# A helical minibinder against a Pontibacillus SH3 domain-containing protein

A tyrosine, with its broad ring and polar tip, sits on a beta strand of the target, an SH3 domain-containing protein from Pontibacillus. The sequence shown may be just one domain of that protein. The binder is a helical miniprotein of 92 residues.

Target sequence: MIFEVIKEHQSSQQEPIQLKVGDHVSFTDRLSGPEGWERWIYCYSDETKLEGWVPEQIIYKFKENQGVLMRDYVAKELDVKVGDKFQLIEELNGWIRGRLISSNEEGWLPKDYIEPSRE

Starting binder: KKTAKAMSKEELERLIERIRKAAEKAAKSDDKADIREMLRNAIEYYRELYENSDGEDDSEGDVAAEFAAMLFQLAKEKGIDIFDILEEIERR

Backbone model:
């Protein structure tokens, strides 16, 4: 399904957290993020030394502050301009993951920054 | 309320081994429906263990985490979306 970007986005992230199924992560006592991020958990990866927000749904908690990834996840966000075309892959917690048509680059965007294309 | 007693370490280890053997047998099977049902049952069970654990015994958590990682990796290998299974469980 093809979407069109209706709001510009530029990521300030330098190194987004990257996780594979089965990876261990740790997180703080905060059970939910700030407003708008309630279903996200801020995680730390000892293996890569990266950190970032991860959807709570893909983390299986086995201890109070530790969990195991239930699937692969890369927190990379896309840089986009109004009018860019975007192929949707999945939607999670108000964000969508997909591929920019112009660059073939994959990543996340807020759902509110896009709308369905009438193509 | 969820006040069920935690299993003993011996009971948990025996259960994990039986589930591990069943998962290995299912991994040799190409029947996705059988694998998906086994994953659902195992995930429901480990969620009960996690919910009944207060984090006092790291050995029980470590065993559960190792098994969960194996189950999630198996689901990926078989093209089964663990997220869909978890949503079905949460609707109960």
């Amino acid at each position: 399904m093809i979407f069109e970007v209706i709001k510009e986005h530029q990521s300030s992230q330098q190194e987004p957290i990257q996780l594979k199924v089965g990876d261990h992560v740790s997180f703080t006592d905060r059970l939910s993020g700030p407003e708008g991020w309630e279903r996200w958990i801020y995680c730390y990866s000892d293996e890569t030394k990266l950190e970032g927000w991860v959807p709570e749904q893909i983390i299986y908690k086995f201890k109070e502050n530790q969990g195991v990834l239930m699937r692969d996840y890369v927190a990379k966000e896309l840089d986009v301009k109004v009018g860019d075309k975007f192929q949707l892959i999945e939607e999670l917690n108000g964000w969508i993951r997909g591929r920019l048509i112009s660059s073939n680059e994959e990543g996340w965007l807020p759902k509110d920054y896009i709308e369905p294309s009438r193509e | 309320k969820k006040t069920a007693k935690a299993m003993s370490k011996e009971e948990l280890e025996r259960l994990i081994e039986r589930i591990r053997k069943a998962a290995e047998k299912a991994a040799k099977s190409d029947d996705k429906a059988d694998i998906r049902e086994m994953l659902r049952n195992a995930i429901e069970y480990y969620r009960e263990l996690y919910e009944n654990s207060d984090g006092e015994d790291d050995s029980e958590g470590d065993v559960a985490a190792e098994f969960a990682a194996m189950l999630f990796q198996l689901a990926k290998e078989k093209g089964i979306d663990i997220f869909d299974i978890l949503e079905e469980i949460e609707r109960r």

Every structure and outcome here comes from computation, and none is an experimental measurement. Each candidate is made from, and compared with, the best design so far, called the parent sequence. All changes are in the binder, which at the outset has no reliably predicted position on the target.

## Helix 3 and helix 4

The candidate p.Phe72Asp + p.Ile82Leu is predicted to be harmful. It puts a small, charged side chain in place of an aromatic ring on helix 3 and moves a branch point on helix 4. Neither candidate nor parent is placed with confidence, so contacts cannot explain the decline. The starting sequence stays.

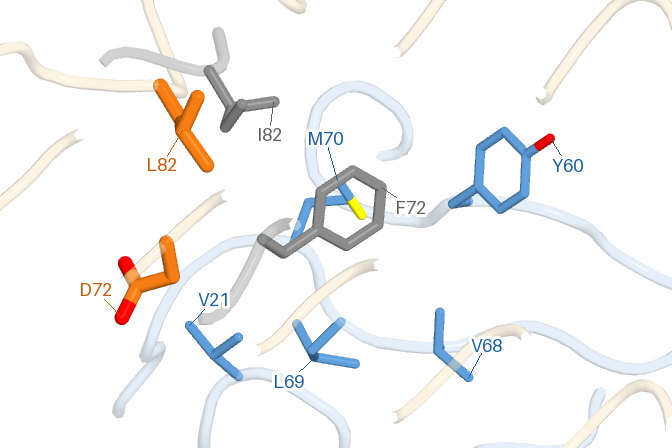
Close-up of p.Phe72Asp + p.Ile82Leu with target Val21, Tyr60, Val68 and Met70, showing old side chains in gray, new ones in orange and target residues in blue. Dashes in these pictures mark polar contacts in a single prediction; some don't hold up in repeat predictions, and the text doesn't count them.

With p.Asp81Asn + p.Phe83Ile, computed binding is about level. A loop of the binder loses a negative charge, and helix 4 exchanges a ring for a branched hydrocarbon. The binder's position remains uncertain, leaving no contacts to interpret, and neither change is kept.

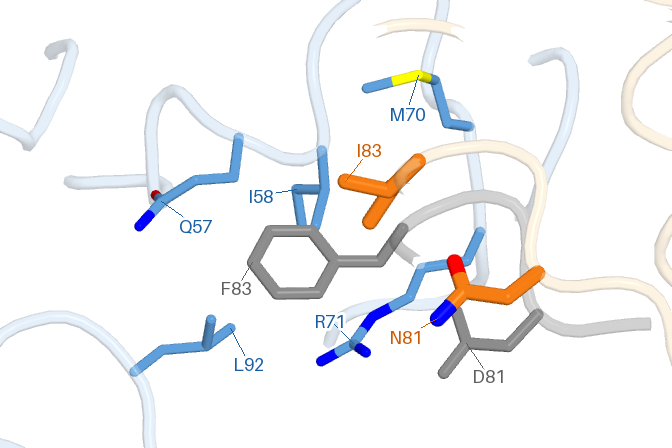
Close-up of p.Asp81Asn + p.Phe83Ile with target Gln57, Ile58, Met70 and Arg71.

For p.Ala65Gly, computed binding goes up. The binder now takes a definite position, with Gly65 on helix 3 just grazing the target's His24, Phe62 and Val68. Glycine usually costs a helix some stability, but losing the methyl group may let this one lie close against the target's strands. This candidate becomes the parent sequence.

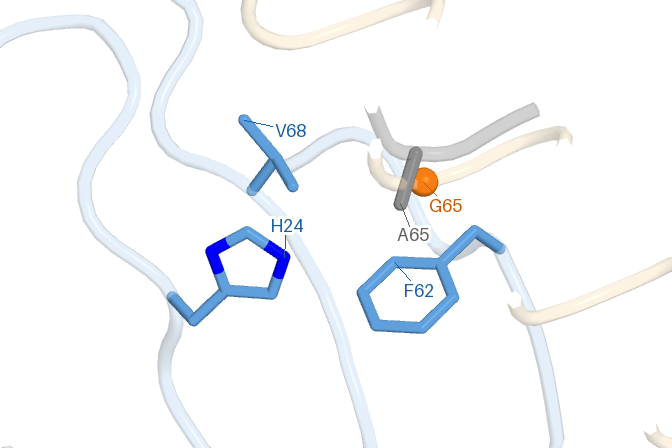
Close-up of p.Ala65Gly with target His24, Phe62 and Val68.

## Helices 2 and 3 along the target's strands

The pair p.Tyr46Leu + p.Gln73Arg is predicted to be helpful. On helix 2, Tyr46 rests against the target's Tyr60, which the smaller leucine only brushes. On helix 3, Gln73 lies against target Val21 and Gly22; arginine keeps that contact and adds hydrogen bonding to their backbone. Its long reach and hydrogen bond donors suit exposed carbonyl oxygens, although the gain cannot be assigned to either change alone. Both are carried forward.

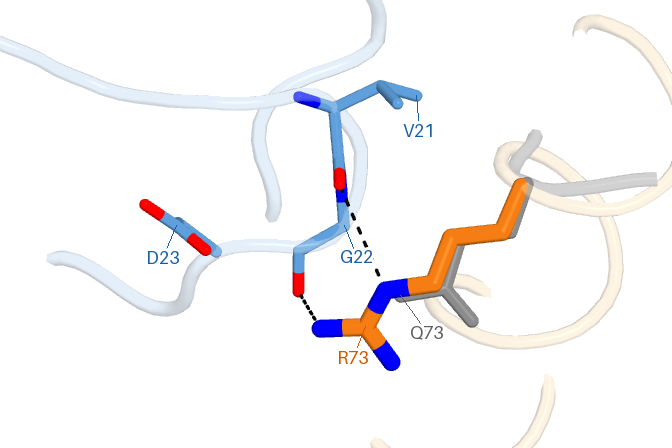
Close-up of p.Gln73Arg with target Val21, Gly22 and Asp23.

Computed binding hardly moves with p.Tyr50His + p.Asp58Glu. Histidine on helix 2 leans on the target's Phe62 as tyrosine does, and glutamate on helix 3 preserves aspartate's salt bridge to target Lys63. Ring for ring and acid for acid, the chemistry is much the same. The parent sequence stands.

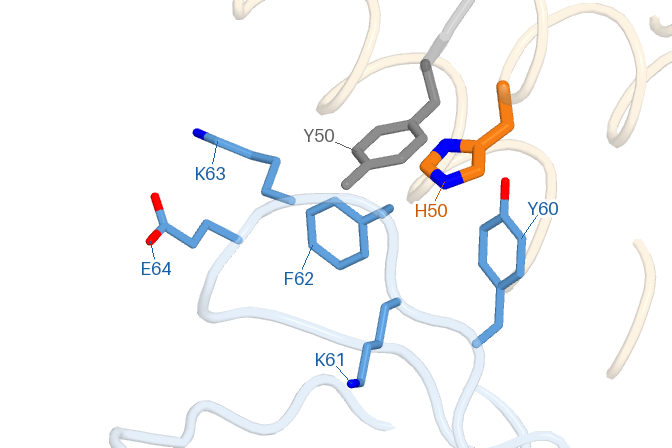
Close-up of p.Tyr50His with target Tyr60, Lys61, Phe62 and Lys63.

Under p.Gly65Val + p.Ala68Gly, computed binding goes down. Valine presses on target His24, Phe62 and Val68, where glycine makes only light contact. Binder position 68 loses its packing against target Tyr60 and merely skims target Val68. Elsewhere, binder Tyr50 gains packing and a hydrogen bond to the backbone of target Lys61, and binder Leu86 reaches Tyr60.

These added contacts suggest a shifted fit. Bulk at 65 may push the helix outward, or the methyl at 68 may be missed; the candidate cannot separate the two, and it is dropped.

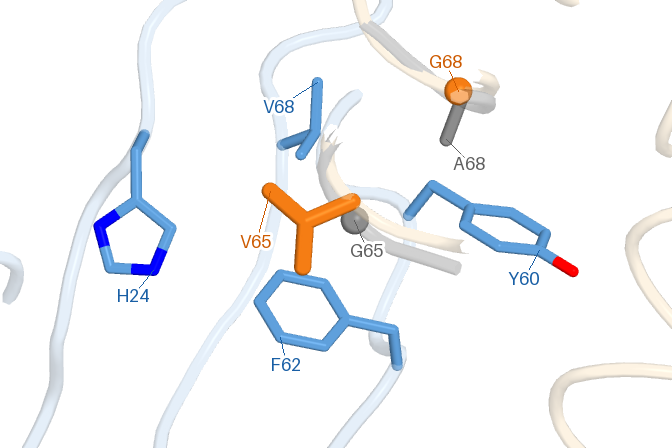
Close-up of p.Gly65Val + p.Ala68Gly with target His24, Tyr60, Phe62 and Val68.

## Around the target's Met70

The candidate p.Phe72Tyr + p.Ile82Leu is predicted to be very harmful. In the parent sequence, Phe72 nestles among target Tyr60, Val68 and Met70, while Ile82 lightly touches Met70. After the changes, the binder can no longer be placed reliably. An added hydroxyl may find neither room nor a partner in that largely nonpolar patch, though the leucine could also contribute. Both changes are discarded.

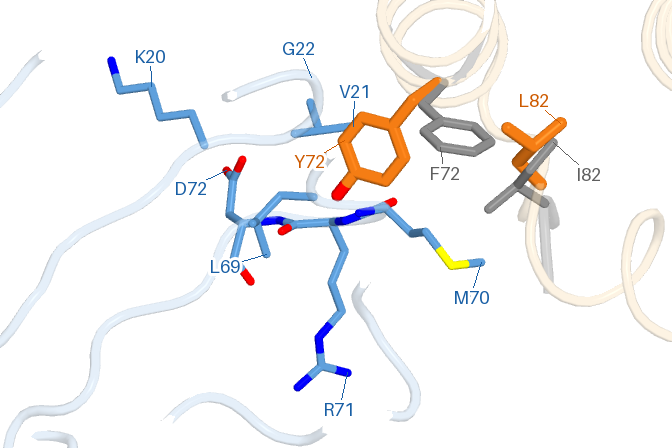
Close-up of p.Phe72Tyr + p.Ile82Leu, laid onto the parent's pose, with target Val21, Leu69, Met70 and Arg71.

The change p.Phe83Gln is predicted to be harmless, with no clear gain. Phenylalanine on helix 4 covers target Ile58, Met70 and Arg71. Glutamine holds on to Met70 and forms a hydrogen bond with the backbone of target Gln57. The polar contact plausibly offsets the lost packing, so a ring seems optional here. The parent sequence keeps Phe83.

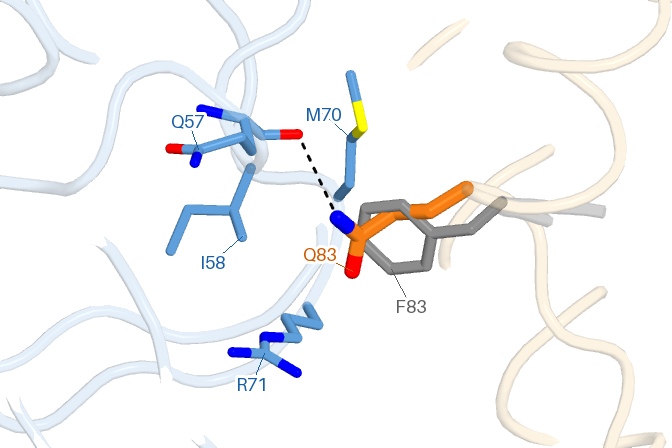
Close-up of p.Phe83Gln with target Gln57, Ile58, Met70 and Arg71.

## Around the target's Tyr60, Phe62 and Lys63

Computed binding goes up with p.Gly61His + p.Phe67Tyr. Near the start of helix 3, Gly61 scarcely meets target Phe62 and Lys63. Histidine lies against Lys63 and hydrogen-bonds to the backbone of Phe62, a job suited to a ring with polar nitrogens. Binder position 67 has no lasting target contact with either side chain. Histidine is therefore the likelier cause, though an effect of Tyr67 on the binder's own fold is possible. Both enter the parent sequence.

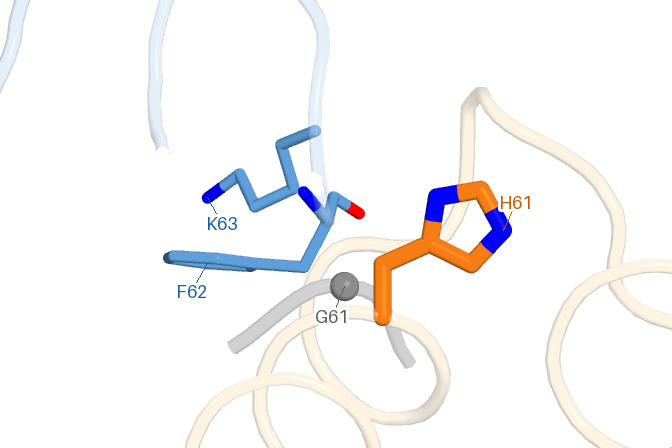
Close-up of p.Gly61His with target Phe62 and Lys63.

For p.Leu46Phe, the prediction is that binding goes down. Where leucine only brushes target Tyr60, phenylalanine packs against it, and the binder's backbone at 46 forms a hydrogen bond to it. Binder Ile82 also settles against target Met70. These gains do not explain the decline; the larger ring may strain the fit between helix 2 and the target. Leu46 stays.

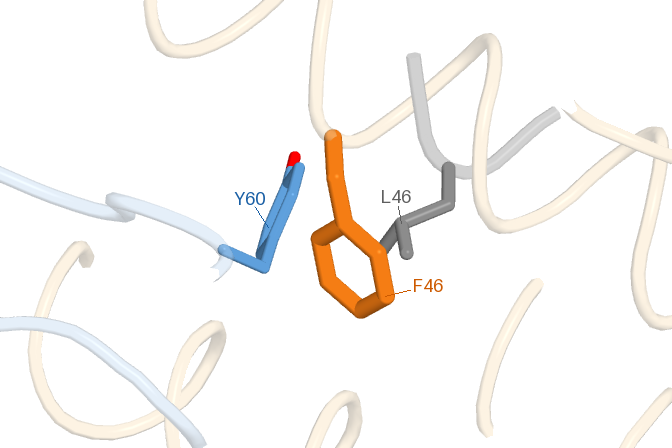
Close-up of p.Leu46Phe with target Tyr60.

Next door on helix 2, p.Arg47Glu leaves computed binding essentially unchanged. Arginine has no persistent contact with the target, whereas glutamate hydrogen-bonds to Tyr60. Binder Ile82 and Leu86 also gain packing against target Met70 and Tyr60, respectively. The new hydrogen bond may do little more than replace one with water, and the change is not adopted.

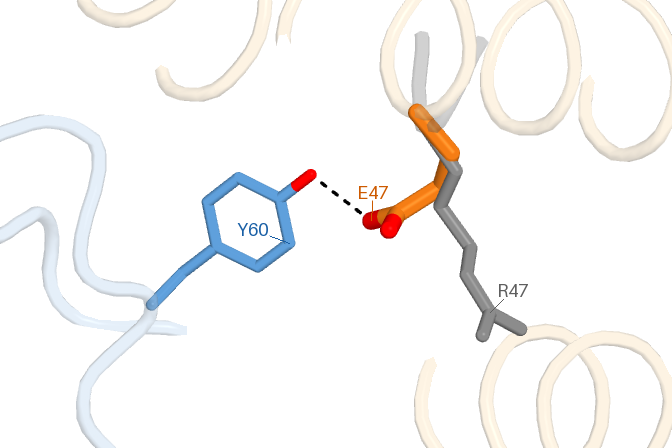
Close-up of p.Arg47Glu with target Tyr60.

## The binder's N-terminus and the start of helix 3

The change p.Lys1Arg is predicted to be neutral. Both side chains are positively charged, and neither stays in contact with the target from this terminal position. The parent sequence is retained.

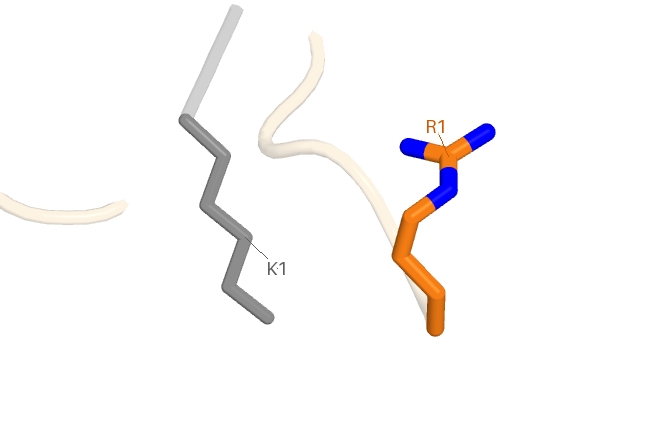
Close-up of p.Lys1Arg, with the old binder laid onto the new pose and no target residue near enough to draw.

With p.Asp62Ile, computed binding goes down. The binder's Asp62 forms a salt bridge with target Lys63, as does Asp58 a helical turn away. Isoleucine cannot pair with a charge and offers only a glancing contact with target Phe62. The lost salt bridge is the likely cost, and aspartate stays.

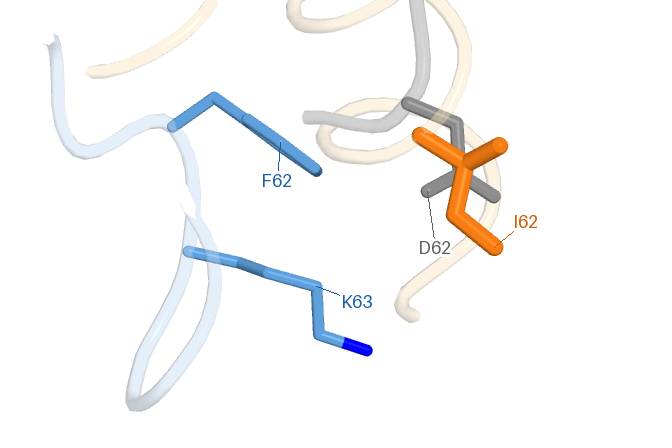
Close-up of p.Asp62Ile with target Phe62 and Lys63.

The candidate p.Leu12Arg + p.His61Tyr makes little difference to computed binding. Position 12, on helix 1, does not engage the target before or after. Tyr61 still rests on target Lys63 but lacks histidine's hydrogen bond to the Phe62 backbone, while binder Ile82 gains packing against target Met70. A ring beside the lysine may thus matter more than that hydrogen bond, unless other effects compensate. Neither change is kept.

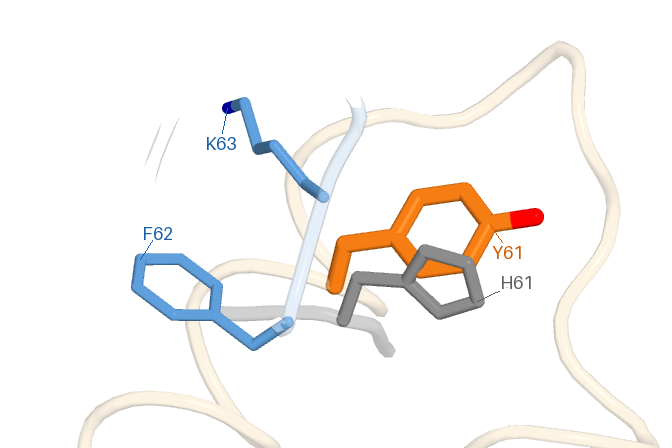
Close-up of p.His61Tyr with target Phe62 and Lys63.

## The nonpolar patch around the target's Val68

For p.Phe72Gln + p.Phe83Tyr, computed binding goes down steeply. The parent's Phe72 contacts target Tyr60, Val68 and Met70, and its Phe83 contacts Ile58, Met70 and Arg71; the candidate has no dependable placement at all. Since position 83 tolerates glutamine, suspicion falls mainly on the polar amide at 72, although Tyr83 is not tested alone. The parent sequence keeps both phenylalanines.

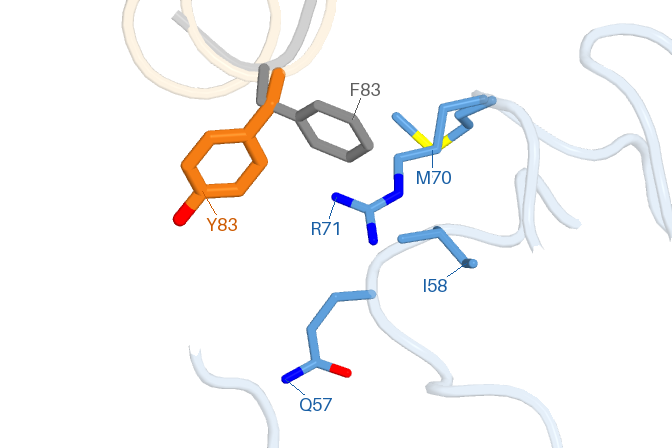
Close-up of p.Phe83Tyr, laid onto the parent's pose, with target Gln57, Ile58, Met70 and Arg71.

The single change p.Ala69Leu is predicted to be severely harmful. Alanine on helix 3 fits against target Gly22 and Val68, and with leucine the binder loses its defined position. Gly22 has no side chain, so the helix approaches the target's backbone here and probably has no space for leucine. Ala69 remains.

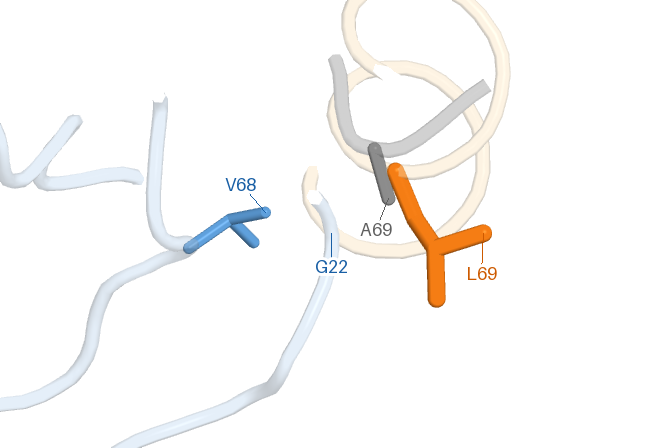
Close-up of p.Ala69Leu with target Gly22 and Val68.

## Helix 2 and the target's aromatic pair

The combination p.Lys1Arg + p.Tyr50Leu is predicted to be helpful. Position 1 again makes no sustained target contact. Tyr50 rests on target Phe62, whereas leucine lies against both Tyr60 and Phe62, and binder Ile82 gains packing against target Met70. Because p.Lys1Arg alone is neutral in this same parent, the gain points to Leu50. Its branched, nonpolar side chain appears to span the two rings better than tyrosine does. Both changes are kept.

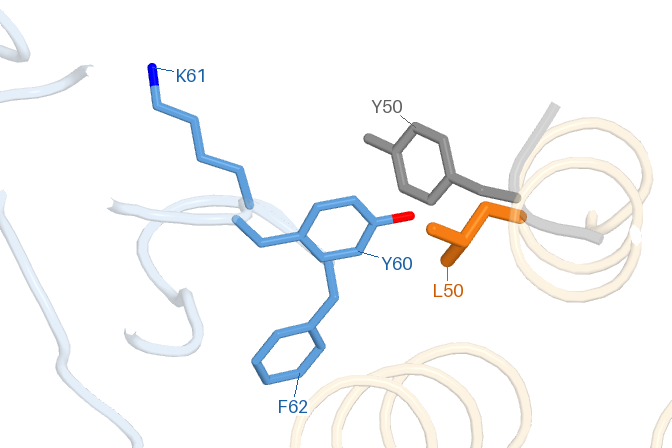
Close-up of p.Tyr50Leu with target Tyr60, Lys61 and Phe62.

## What the target asks of a binder

That last candidate is the best overall, with a confidently modelled interface and far better computed binding than the start. It carries p.Lys1Arg + p.Tyr46Leu + p.Tyr50Leu + p.Gly61His + p.Ala65Gly + p.Phe67Tyr + p.Gln73Arg.

Final binder: RKTAKAMSKEELERLIERIRKAAEKAAKSDDKADIREMLRNAIEYLRELLENSDGEDDSEHDVAGEYAAMLFRLAKEKGIDIFDILEEIERR

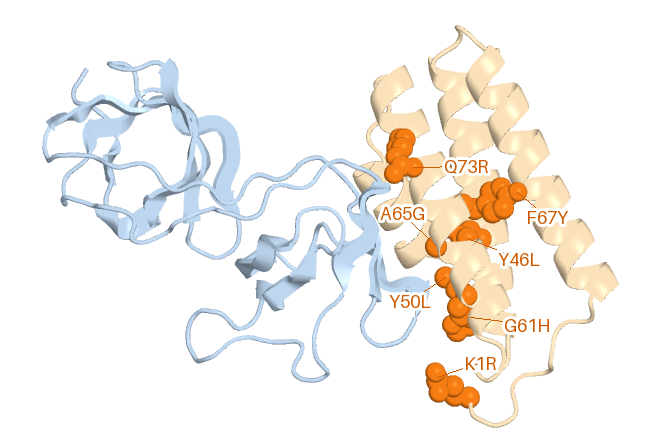
The whole final complex, with the target in pale blue, the binder in pale orange and side chains that differ from the start as orange spheres.

The predictions favor a helix that lies close along the target's strands, with small residues at the points of nearest approach. On binder helix 3, these are Gly65, Ala69 against target Gly22 and Val68, and Ala68 against target Tyr60. Beside them, binder Phe72 covers target Tyr60, Val68 and Met70. Every candidate replacing it fares worse, though each also carries a second change.

On the flanks, the predictions favor leucines at binder positions 46 and 50, beside the target's Tyr60 and Phe62. Binder Ile82, Phe83 and Leu86 gather around target Met70, with glutamine also tolerated at 83.

Polar contacts mark both ends of helix 3. Target Lys63 is met by acids at binder positions 58 and 62 and a ring at 61. At the other end, binder Arg73 hydrogen-bonds to the backbone of target Val21 and Gly22, and binder Lys76 forms a salt bridge with target Asp72.

The predictions argue against bulk at binder position 69 and probably 65, phenylalanine at 46, polar groups at 72, and trading the acid at 62 for a hydrocarbon. Added contacts alone are a poor guide, since several candidates gain them with no rise in computed binding.